Biochemist: The target is a YlxR domain-containing protein from the Terrabacteria group: MPIQTNKRQRTCIACGATQQKGAFHRIVRTAEGAAAFDPTGRAAGRGAYVCAGACLAAAKKTRKLERALRCKVTDQDYERLAREIALVEAPGRNEE

The starting nanobody, numbered sequentially along its chain, is: EVQLLESGGGEVQPGGSLRLSCAASGFTGSILAMSWYRQAPGKQREWVSTINYQGNTRYAESVKGRFTISRDNAKNTLYLQMSSLRAEDTAVYYCAALIAEGDLSNLPDLTFESYWGQGTLVTVKP

The predicted pose of the binder on its target:
């Protein structure tokens, strides 16, 4: 089954945007049933995609990450994941 | 120890081109993002461009369309192709890397650390 990796599209669970080339960050359900940011893209388990930290904050209100991963996701998990994702978007950026 | 070694700086005429390189070594984790920053004389350091672990690229408005960031994952080397250079592009250019440290098989225990290179000077002359 051929897959065009550079043209593979994903959809953000929060806003529904569809983008190419890994415009999104993967969050995975671990074997222990917890949500974790997956920077490898290859961790085993059910995955979900988000654009950015702001999209994850929106998903928190509607519990979309829990629905997508089929596991419990605490408010602290949402906050941790949003911080981690923000770091990979603009590391070292100091906008004030 | 993590080291970021920039090269490719030099003097160029307005409208000219240069390619900067940044080789990363000495890390035990995974590079999540690499960025270029620059600091002109008398100015604050400013963000130029970032490429992240999935190849997603972002650019400051002042360089969009003129600069291209890229990365060779096999060599752990970051590039900045600069074209249509202007006097205001004169600056020391710094490489920065965000590295996930810890065991990638244990995702919740990862920490994220930033590292910086020493800089390479780009001068755009008349």
């Amino acid at each position: 089954m051929p897959i065009q990796t550079n043209k593979r599209q994903r959809t953000c669970i929060a806003c529904g945007a569809t983008q190419q080339k890994g415009a999104f960050h993967r969050i995975v359900r671990t074997a222990e049933g917890a949500a974790a940011f997956d920077p490898t893209g290859r961790a085993a388990g059910r995955g979900a995609y988000v654009c950015a930290g702001a999209c994850l904050a929106a998903a928190k209100k509607t519990r979309k990450l829990e629905r997508a991963l089929r596991c419990k996701v605490t408010d602290q998990d949402y906050e941790r994941l949003a911080r981690e994702i923000a770091l990979v978007e603009a590391p070292g950026r100091n906008e004030e | 120890e993590v080291q970021l070694l920039e090269s490719g700086g030099g003097e160029v005429q307005p409208g000219g081109s240069l390619r900067l390189s940044c080789a990363a070594s000495g890390f035990t984790g995974s590079i999540l993002a690499m960025s270029w920053y620059r600091q002109a004389p008398g100015k604050q350091r400013e963000w130029v461009s970032t490429i992240n672990y999935q190849g997603n690229t972002r650019y400051a408005e002042s360089v969009k369309g003129r600069f291209t960031i890229s990365r060779d994952n096999a060599k752990n080397t970051l590039y900045l192709q600069m074209s249509s250079l202007r006097a205001e592009d004169t600056a020391v250019y710094y490489c920065a890397a965000l590295i996930a440290e810890g065991d990638l098989s244990n995702l919740p225990d990862l920490t994220f650390e930033s590292y910086w290179g020493q800089g390479t000077l780009v001068t755009v002359k008349p």

All structures and binding outcomes here come from prediction, not measurement.

Does L98K/L110V give this binder better affinity than the starting design has?

Structural biologist: No, predicted affinity is about equal, so the start remains our working design. In CDR3, L98 lies against target L87 and V88, and lysine keeps only L87. Shortening L110 loses target P39, while binder Y37 and T50 let go of target P91. These contacts seem dispensable here.

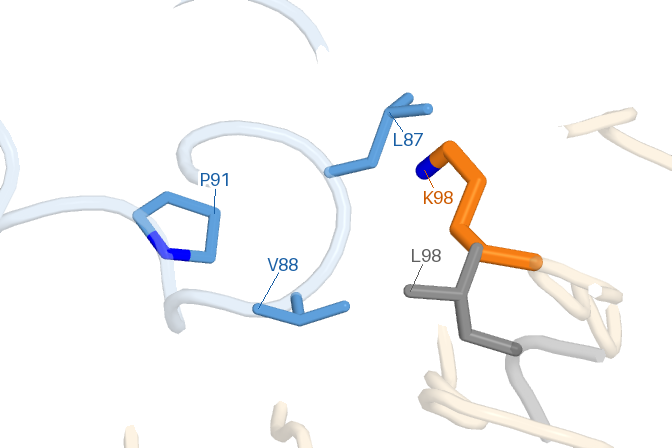
L98K beside target L87, V88 and P91, with the old side chain gray, the new one orange and target residues blue. Dashes in these pictures mark polar contacts in a single prediction; the discussion ignores those that don't recur across predictions.

Biochemist: Rank Q54R/L104S against the working design: which binds more strongly?

Structural biologist: Neither; they look equivalent in the models, and we keep the working design. Q54 in CDR2 touches target G22 and hydrogen-bonds to the F24 backbone, whereas arginine only grazes them. In CDR3, serine gives up the contact L104 makes with target T40, at no apparent net cost.

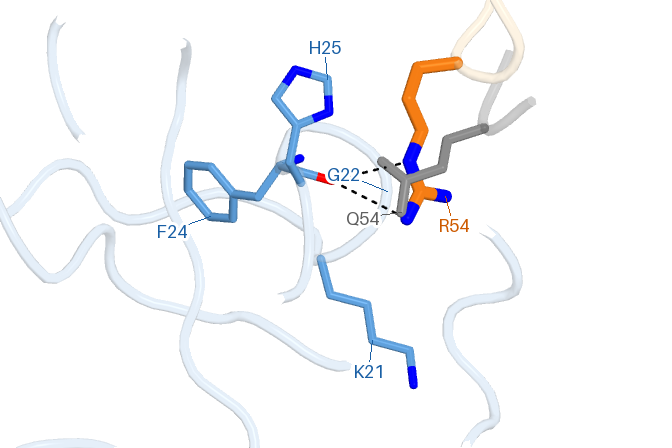
Q54R near target K21, G22, F24 and H25.

Biochemist: What does N52Y/F112K do to binding?

Structural biologist: It weakens predicted binding and is dropped. F112 in CDR3 rests against target F37, E84 and L87, while N52 in CDR2 skims target H25 and V88. The mutant cannot be placed reliably. Lysine may suit that largely hydrophobic patch poorly, or tyrosine may crowd position 52.

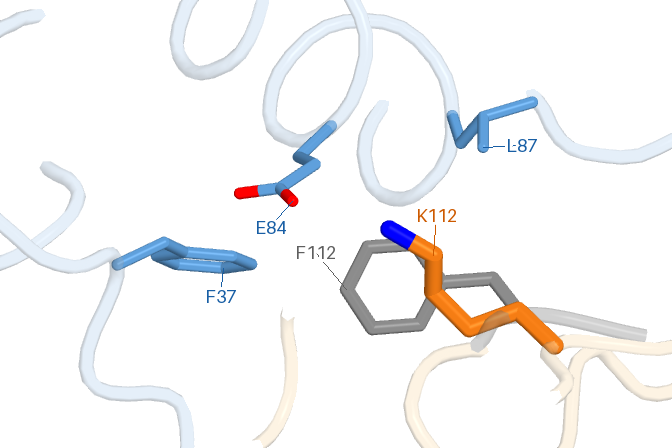
F112K laid onto the earlier design's pose, with target F37, E84 and L87.

Biochemist: Does Q54R/S105D improve on the working design's affinity?

Structural biologist: No, computed affinity is much the same, so neither substitution stays. This time R54 trades glutamine's contacts for target A23 and H25, hydrogen-bonding to the A23 backbone. Position 105 in CDR3 has no lasting contact as either serine or aspartate, and framework W47 loses target R93.

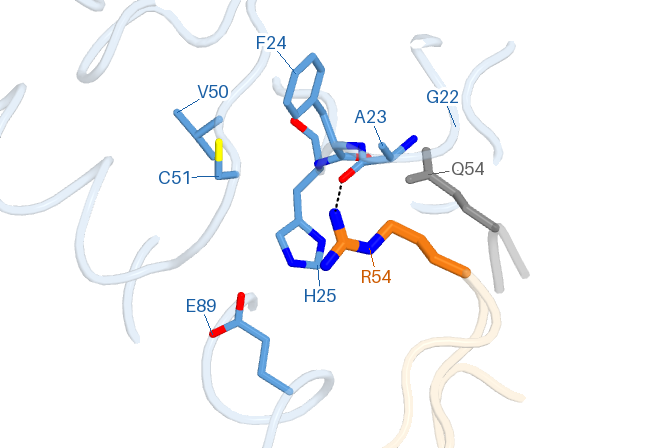
Q54R among target G22, A23, F24 and H25.

Biochemist: Which binds more strongly, Y53R/R58F or the working design?

Structural biologist: They are predicted to be equivalent, and the working design stands. Y53 in CDR2 hydrogen-bonds to target H25 and touches F37, P39 and V88. Arginine instead meets target T40, close to the like charge of R42. Binder Q54 loses its backbone hydrogen bond, and F112 loses target F37. New contacts may compensate: F58 settles against target E89, binder A33 and N52 reach target V88, and N56 reaches target A23.

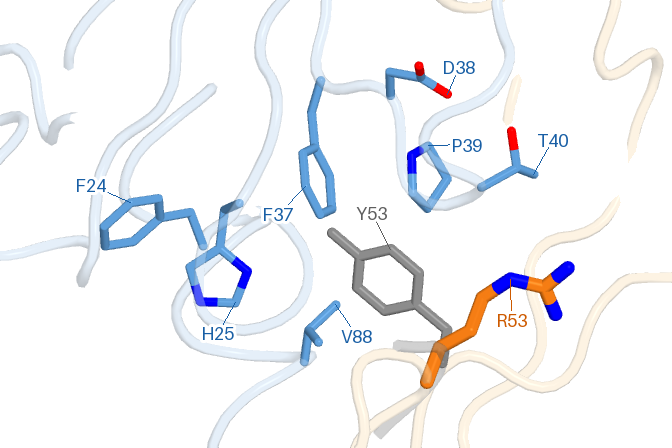
Y53R with target H25, F37, P39, T40 and V88.

Biochemist: How does A33I/L107G affect binding?

Structural biologist: It greatly weakens predicted binding, so we leave it. A33 in CDR1 only brushes target V88 and P91, and L107 in CDR3 covers target A36 and D38. No trustworthy pose emerges for the mutant. Glycine removes that covering side chain and may loosen the loop, while branched isoleucine may fit badly at 33.

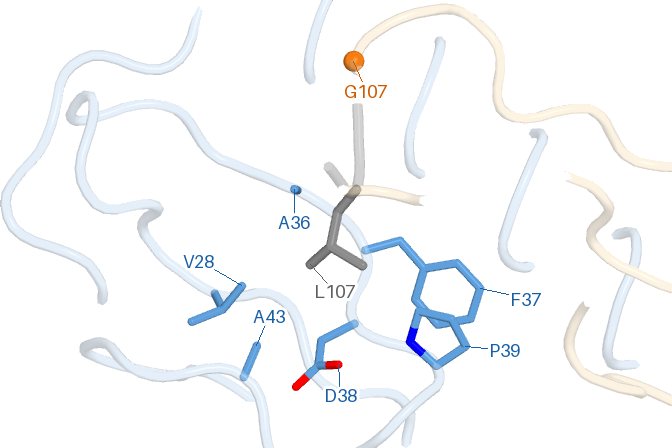
L107G laid onto the earlier design's pose, near target A36, F37 and D38.

Biochemist: Does L32V/A33Q give better affinity than the working design?

Structural biologist: Yes, far better predicted affinity, and it becomes the working design. In CDR1, Q33 lies against target V88 and hydrogen-bonds to its backbone, which alanine's side chain cannot do. V32 keeps target P39 but releases V88. The binder shifts, so framework Y37 loses its hydrogen bonds to the target's P91 and G92 backbone, while W47 gains target P91, G92 and E95. The smaller valine may make room for glutamine, though their contributions are not separated.

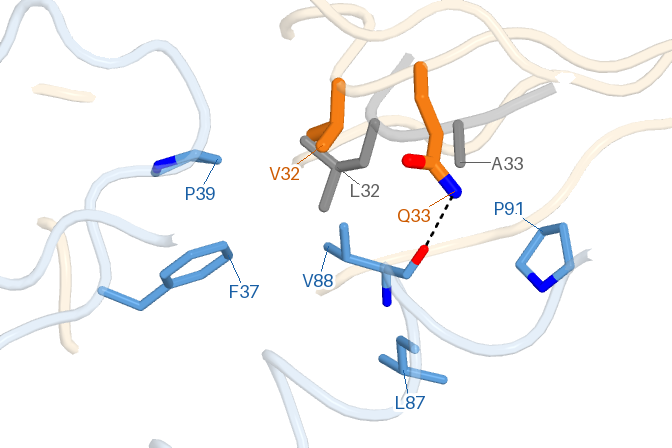
L32V/A33Q beside target P39, L87, V88 and P91.

Biochemist: How does S35V/L107V rank against this working design?

Structural biologist: The working design is predicted to bind far more strongly and stays. S35 in CDR1 sits just within reach of target P91, and L107 contacts target A36. The mutant's placement is uncertain. Valine might be too short at 107 or awkward in place of the small, polar serine.

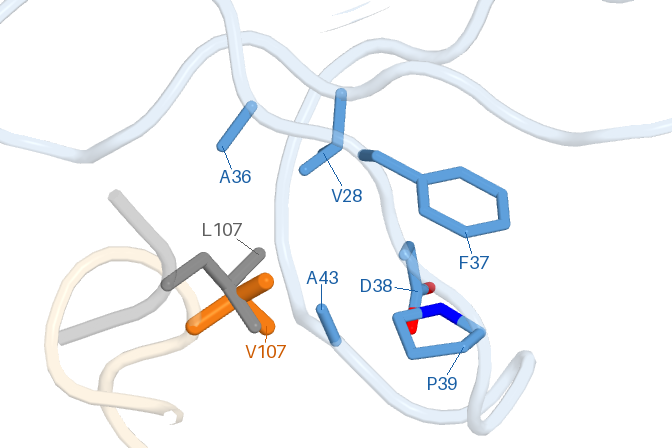
L107V near target V28, A36 and D38.

Biochemist: What happens to binding with T50Y/P108W?

Structural biologist: Computed binding falls sharply, and both substitutions are discarded. T50 in CDR2 scarcely meets target P91, while P108 in CDR3 sits on target A36. With no dependable model of this complex, I can only infer that the large rings crowd the interface or that the loop needs proline's rigidity.

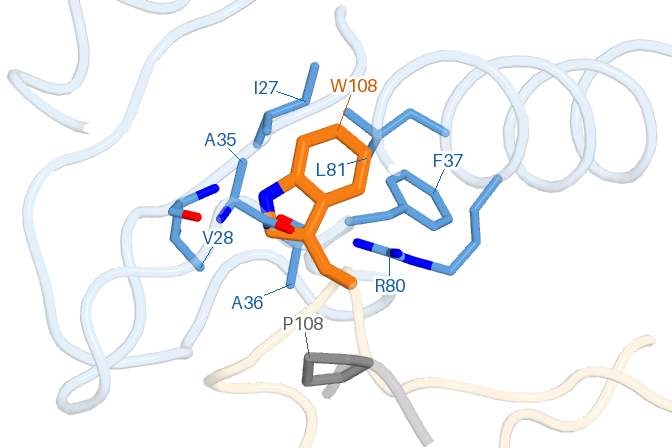
P108W laid onto the earlier design's pose, with target V28, A36, F37 and R80.

Biochemist: Does S30Q/A100I raise affinity over the working design?

Structural biologist: No, predicted affinity is poorer, so we pass over it. S30 in CDR1 hardly reaches target T40; glutamine contacts it and hydrogen-bonds to the P39 backbone. Position 100 in CDR3 touches target P39 either way. But the binder moves: W47 loses target E95, and N52 and N56 lose target G22, including a backbone hydrogen bond from N52. Those losses may outweigh the local gain.

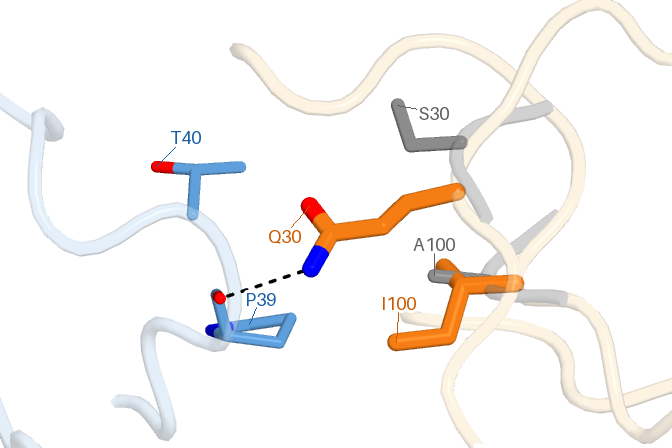
S30Q/A100I beside target P39 and T40.

Biochemist: Rank V32L/Q54R against the working design.

Structural biologist: The working design binds more strongly in the prediction and is retained. L32 regains target V88, and R54 exchanges target K21 for a hydrogen bond to the F24 backbone. The pose shifts, separating binder W47, N52 and Y53 from target E95, G22 and T40, respectively. Since mutants carrying Q54R are tolerated in the starting background, I suspect leucine beside Q33, but this pair cannot establish that.

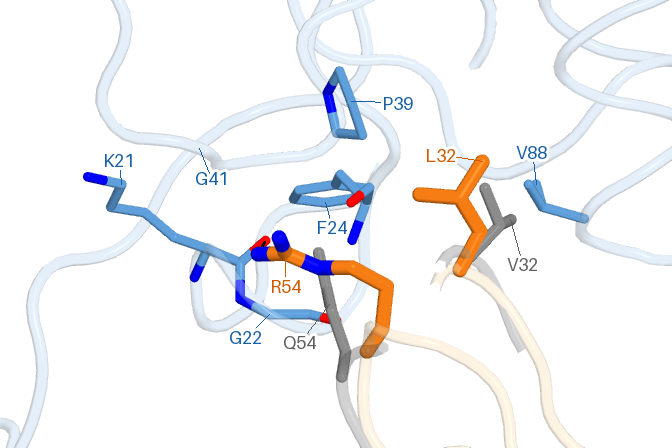
V32L/Q54R with the old binder laid onto the new pose, near target K21, G22, F24, P39 and V88.

Biochemist: What does Q33V/N52Y do to binding?

Structural biologist: It weakens predicted binding severely and is set aside. Both original amides hydrogen-bond to the target backbone, Q33 at V88 and N52 at G22. The mutant has no convincing pose, but valine's side chain cannot make such a bond, and tyrosine is probably too large to stand in for asparagine.

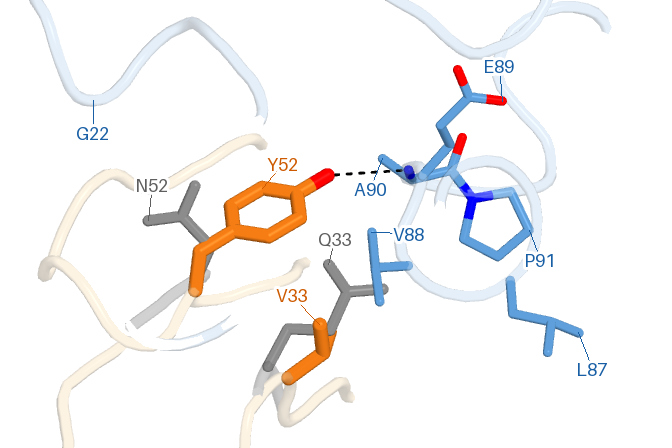
Q33V/N52Y with target G22, V88 and P91.

Biochemist: Does S30I/Q54H give better affinity than the working design?

Structural biologist: Yes, modelled affinity is better, and both substitutions carry forward. I30 lays a hydrophobic side chain against target P39, a plausible match for the proline ring. H54 keeps target G22 but not K21. Meanwhile, binder N56 loses its hold on target G22, and A100 and L110 lose target P39, so the contacts alone do not explain the gain well.

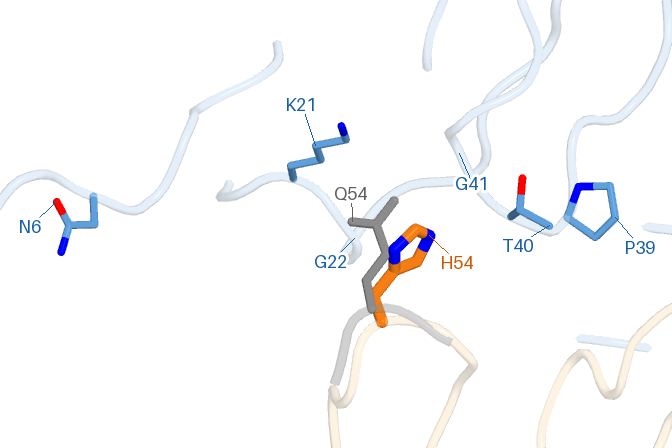
Q54H near target K21, G22 and T40.

Biochemist: Between N56L/F112W and the updated working design, which binds more strongly?

Structural biologist: The mutant is predicted to be stronger and becomes the working design. In CDR2, N56 only grazes target G22 and A23, whereas leucine rests on both and on Q20. W112 retains phenylalanine's contacts with target F37, P39 and E84, adds V88 and hydrogen-bonds to E84, though binder I30 loses target P39. A broad ring with an NH donor seems suited to a hydrophobic patch bordered by an acid, but either substitution could supply the gain.

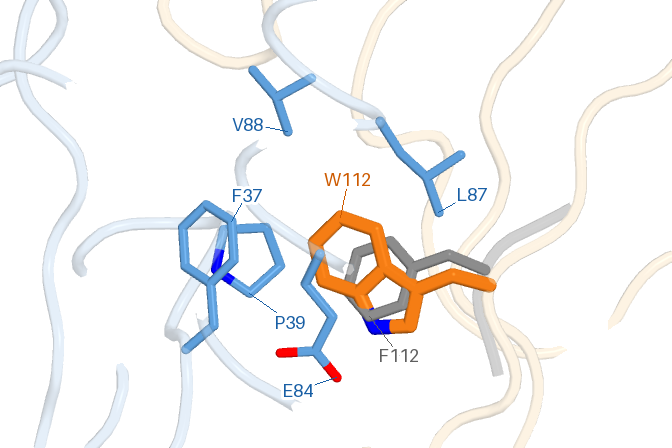
F112W among target F37, P39, E84, L87 and V88.

Biochemist: What is the effect of L107D/W112Y on binding?

Structural biologist: Predicted binding weakens, so the working design is unchanged. Aspartate loses leucine's contacts with target A36 and D38, perhaps repelled by the latter. Y112 keeps target F37 and E84 and adds L87, but loses P39, V88 and the E84 hydrogen bond. New hydrogen bonds from binder H54 and E61 to target T40 and E95 apparently do not compensate.

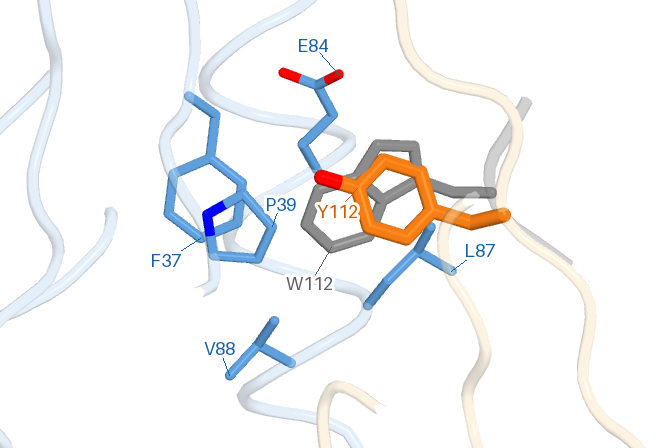
W112Y beside target F37, P39, E84, L87 and V88.

Biochemist: Does Q33L/W112H improve affinity over the working design?

Structural biologist: No, predicted affinity is far poorer, and neither substitution is kept. L33 still touches target V88 but cannot hydrogen-bond to its backbone. The smaller H112 touches target F37 and E84, without P39, V88 or the E84 hydrogen bond. Binder H54 and L56 also lose target T40 and Q20, although L110 regains target P39. Weakening both anchors around V88 together may explain the size of the drop.

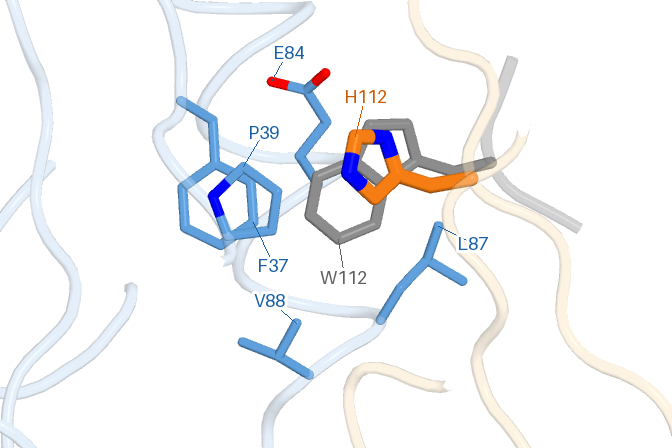
W112H with target F37, P39, E84, L87 and V88.

Biochemist: Which design comes out best overall?

Structural biologist: The one carrying S30I/L32V/A33Q/Q54H/N56L/F112W. It has a confidently modelled interface and is predicted to bind far better than the start: EVQLLESGGGEVQPGGSLRLSCAASGFTGIIVQMSWYRQAPGKQREWVSTINYHGLTRYAESVKGRFTISRDNAKNTLYLQMSSLRAEDTAVYYCAALIAEGDLSNLPDLTWESYWGQGTLVTVKP

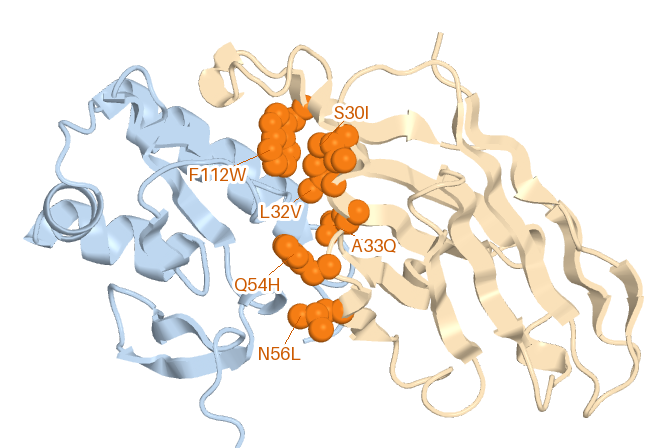
The whole final complex, with the target pale blue, the binder pale orange and side chains that differ from the start as orange spheres.

Biochemist: What does this target want from a binder?

Structural biologist: The predictions favor covering the target's F37, P39, L87 and V88 surface while hydrogen-bonding at its edges. On the binder, that means tryptophan at 112 to reach target E84, and glutamine at 33 to reach the target's V88 backbone, with a compact valine at 32. They also favor asparagine at 52 for the target's G22 backbone, alongside H54 and L56, and isoleucine at 30 near target T40. Binder L107 and P108 cover target A36, and framework W47 lies over target P91, G92 and E95.

The mutants with weaker predicted binding suggest avoiding aliphatic replacements for Q33, tyrosine at 50 or 52, lysine or smaller rings in place of W112, shorter or acidic residues at 107, and bulk at 108. Because the substitutions come in pairs, each preference is an inference. An added hydrogen bond is also not enough in itself: the predictions can disfavor it when the binder shifts and gives up contacts elsewhere.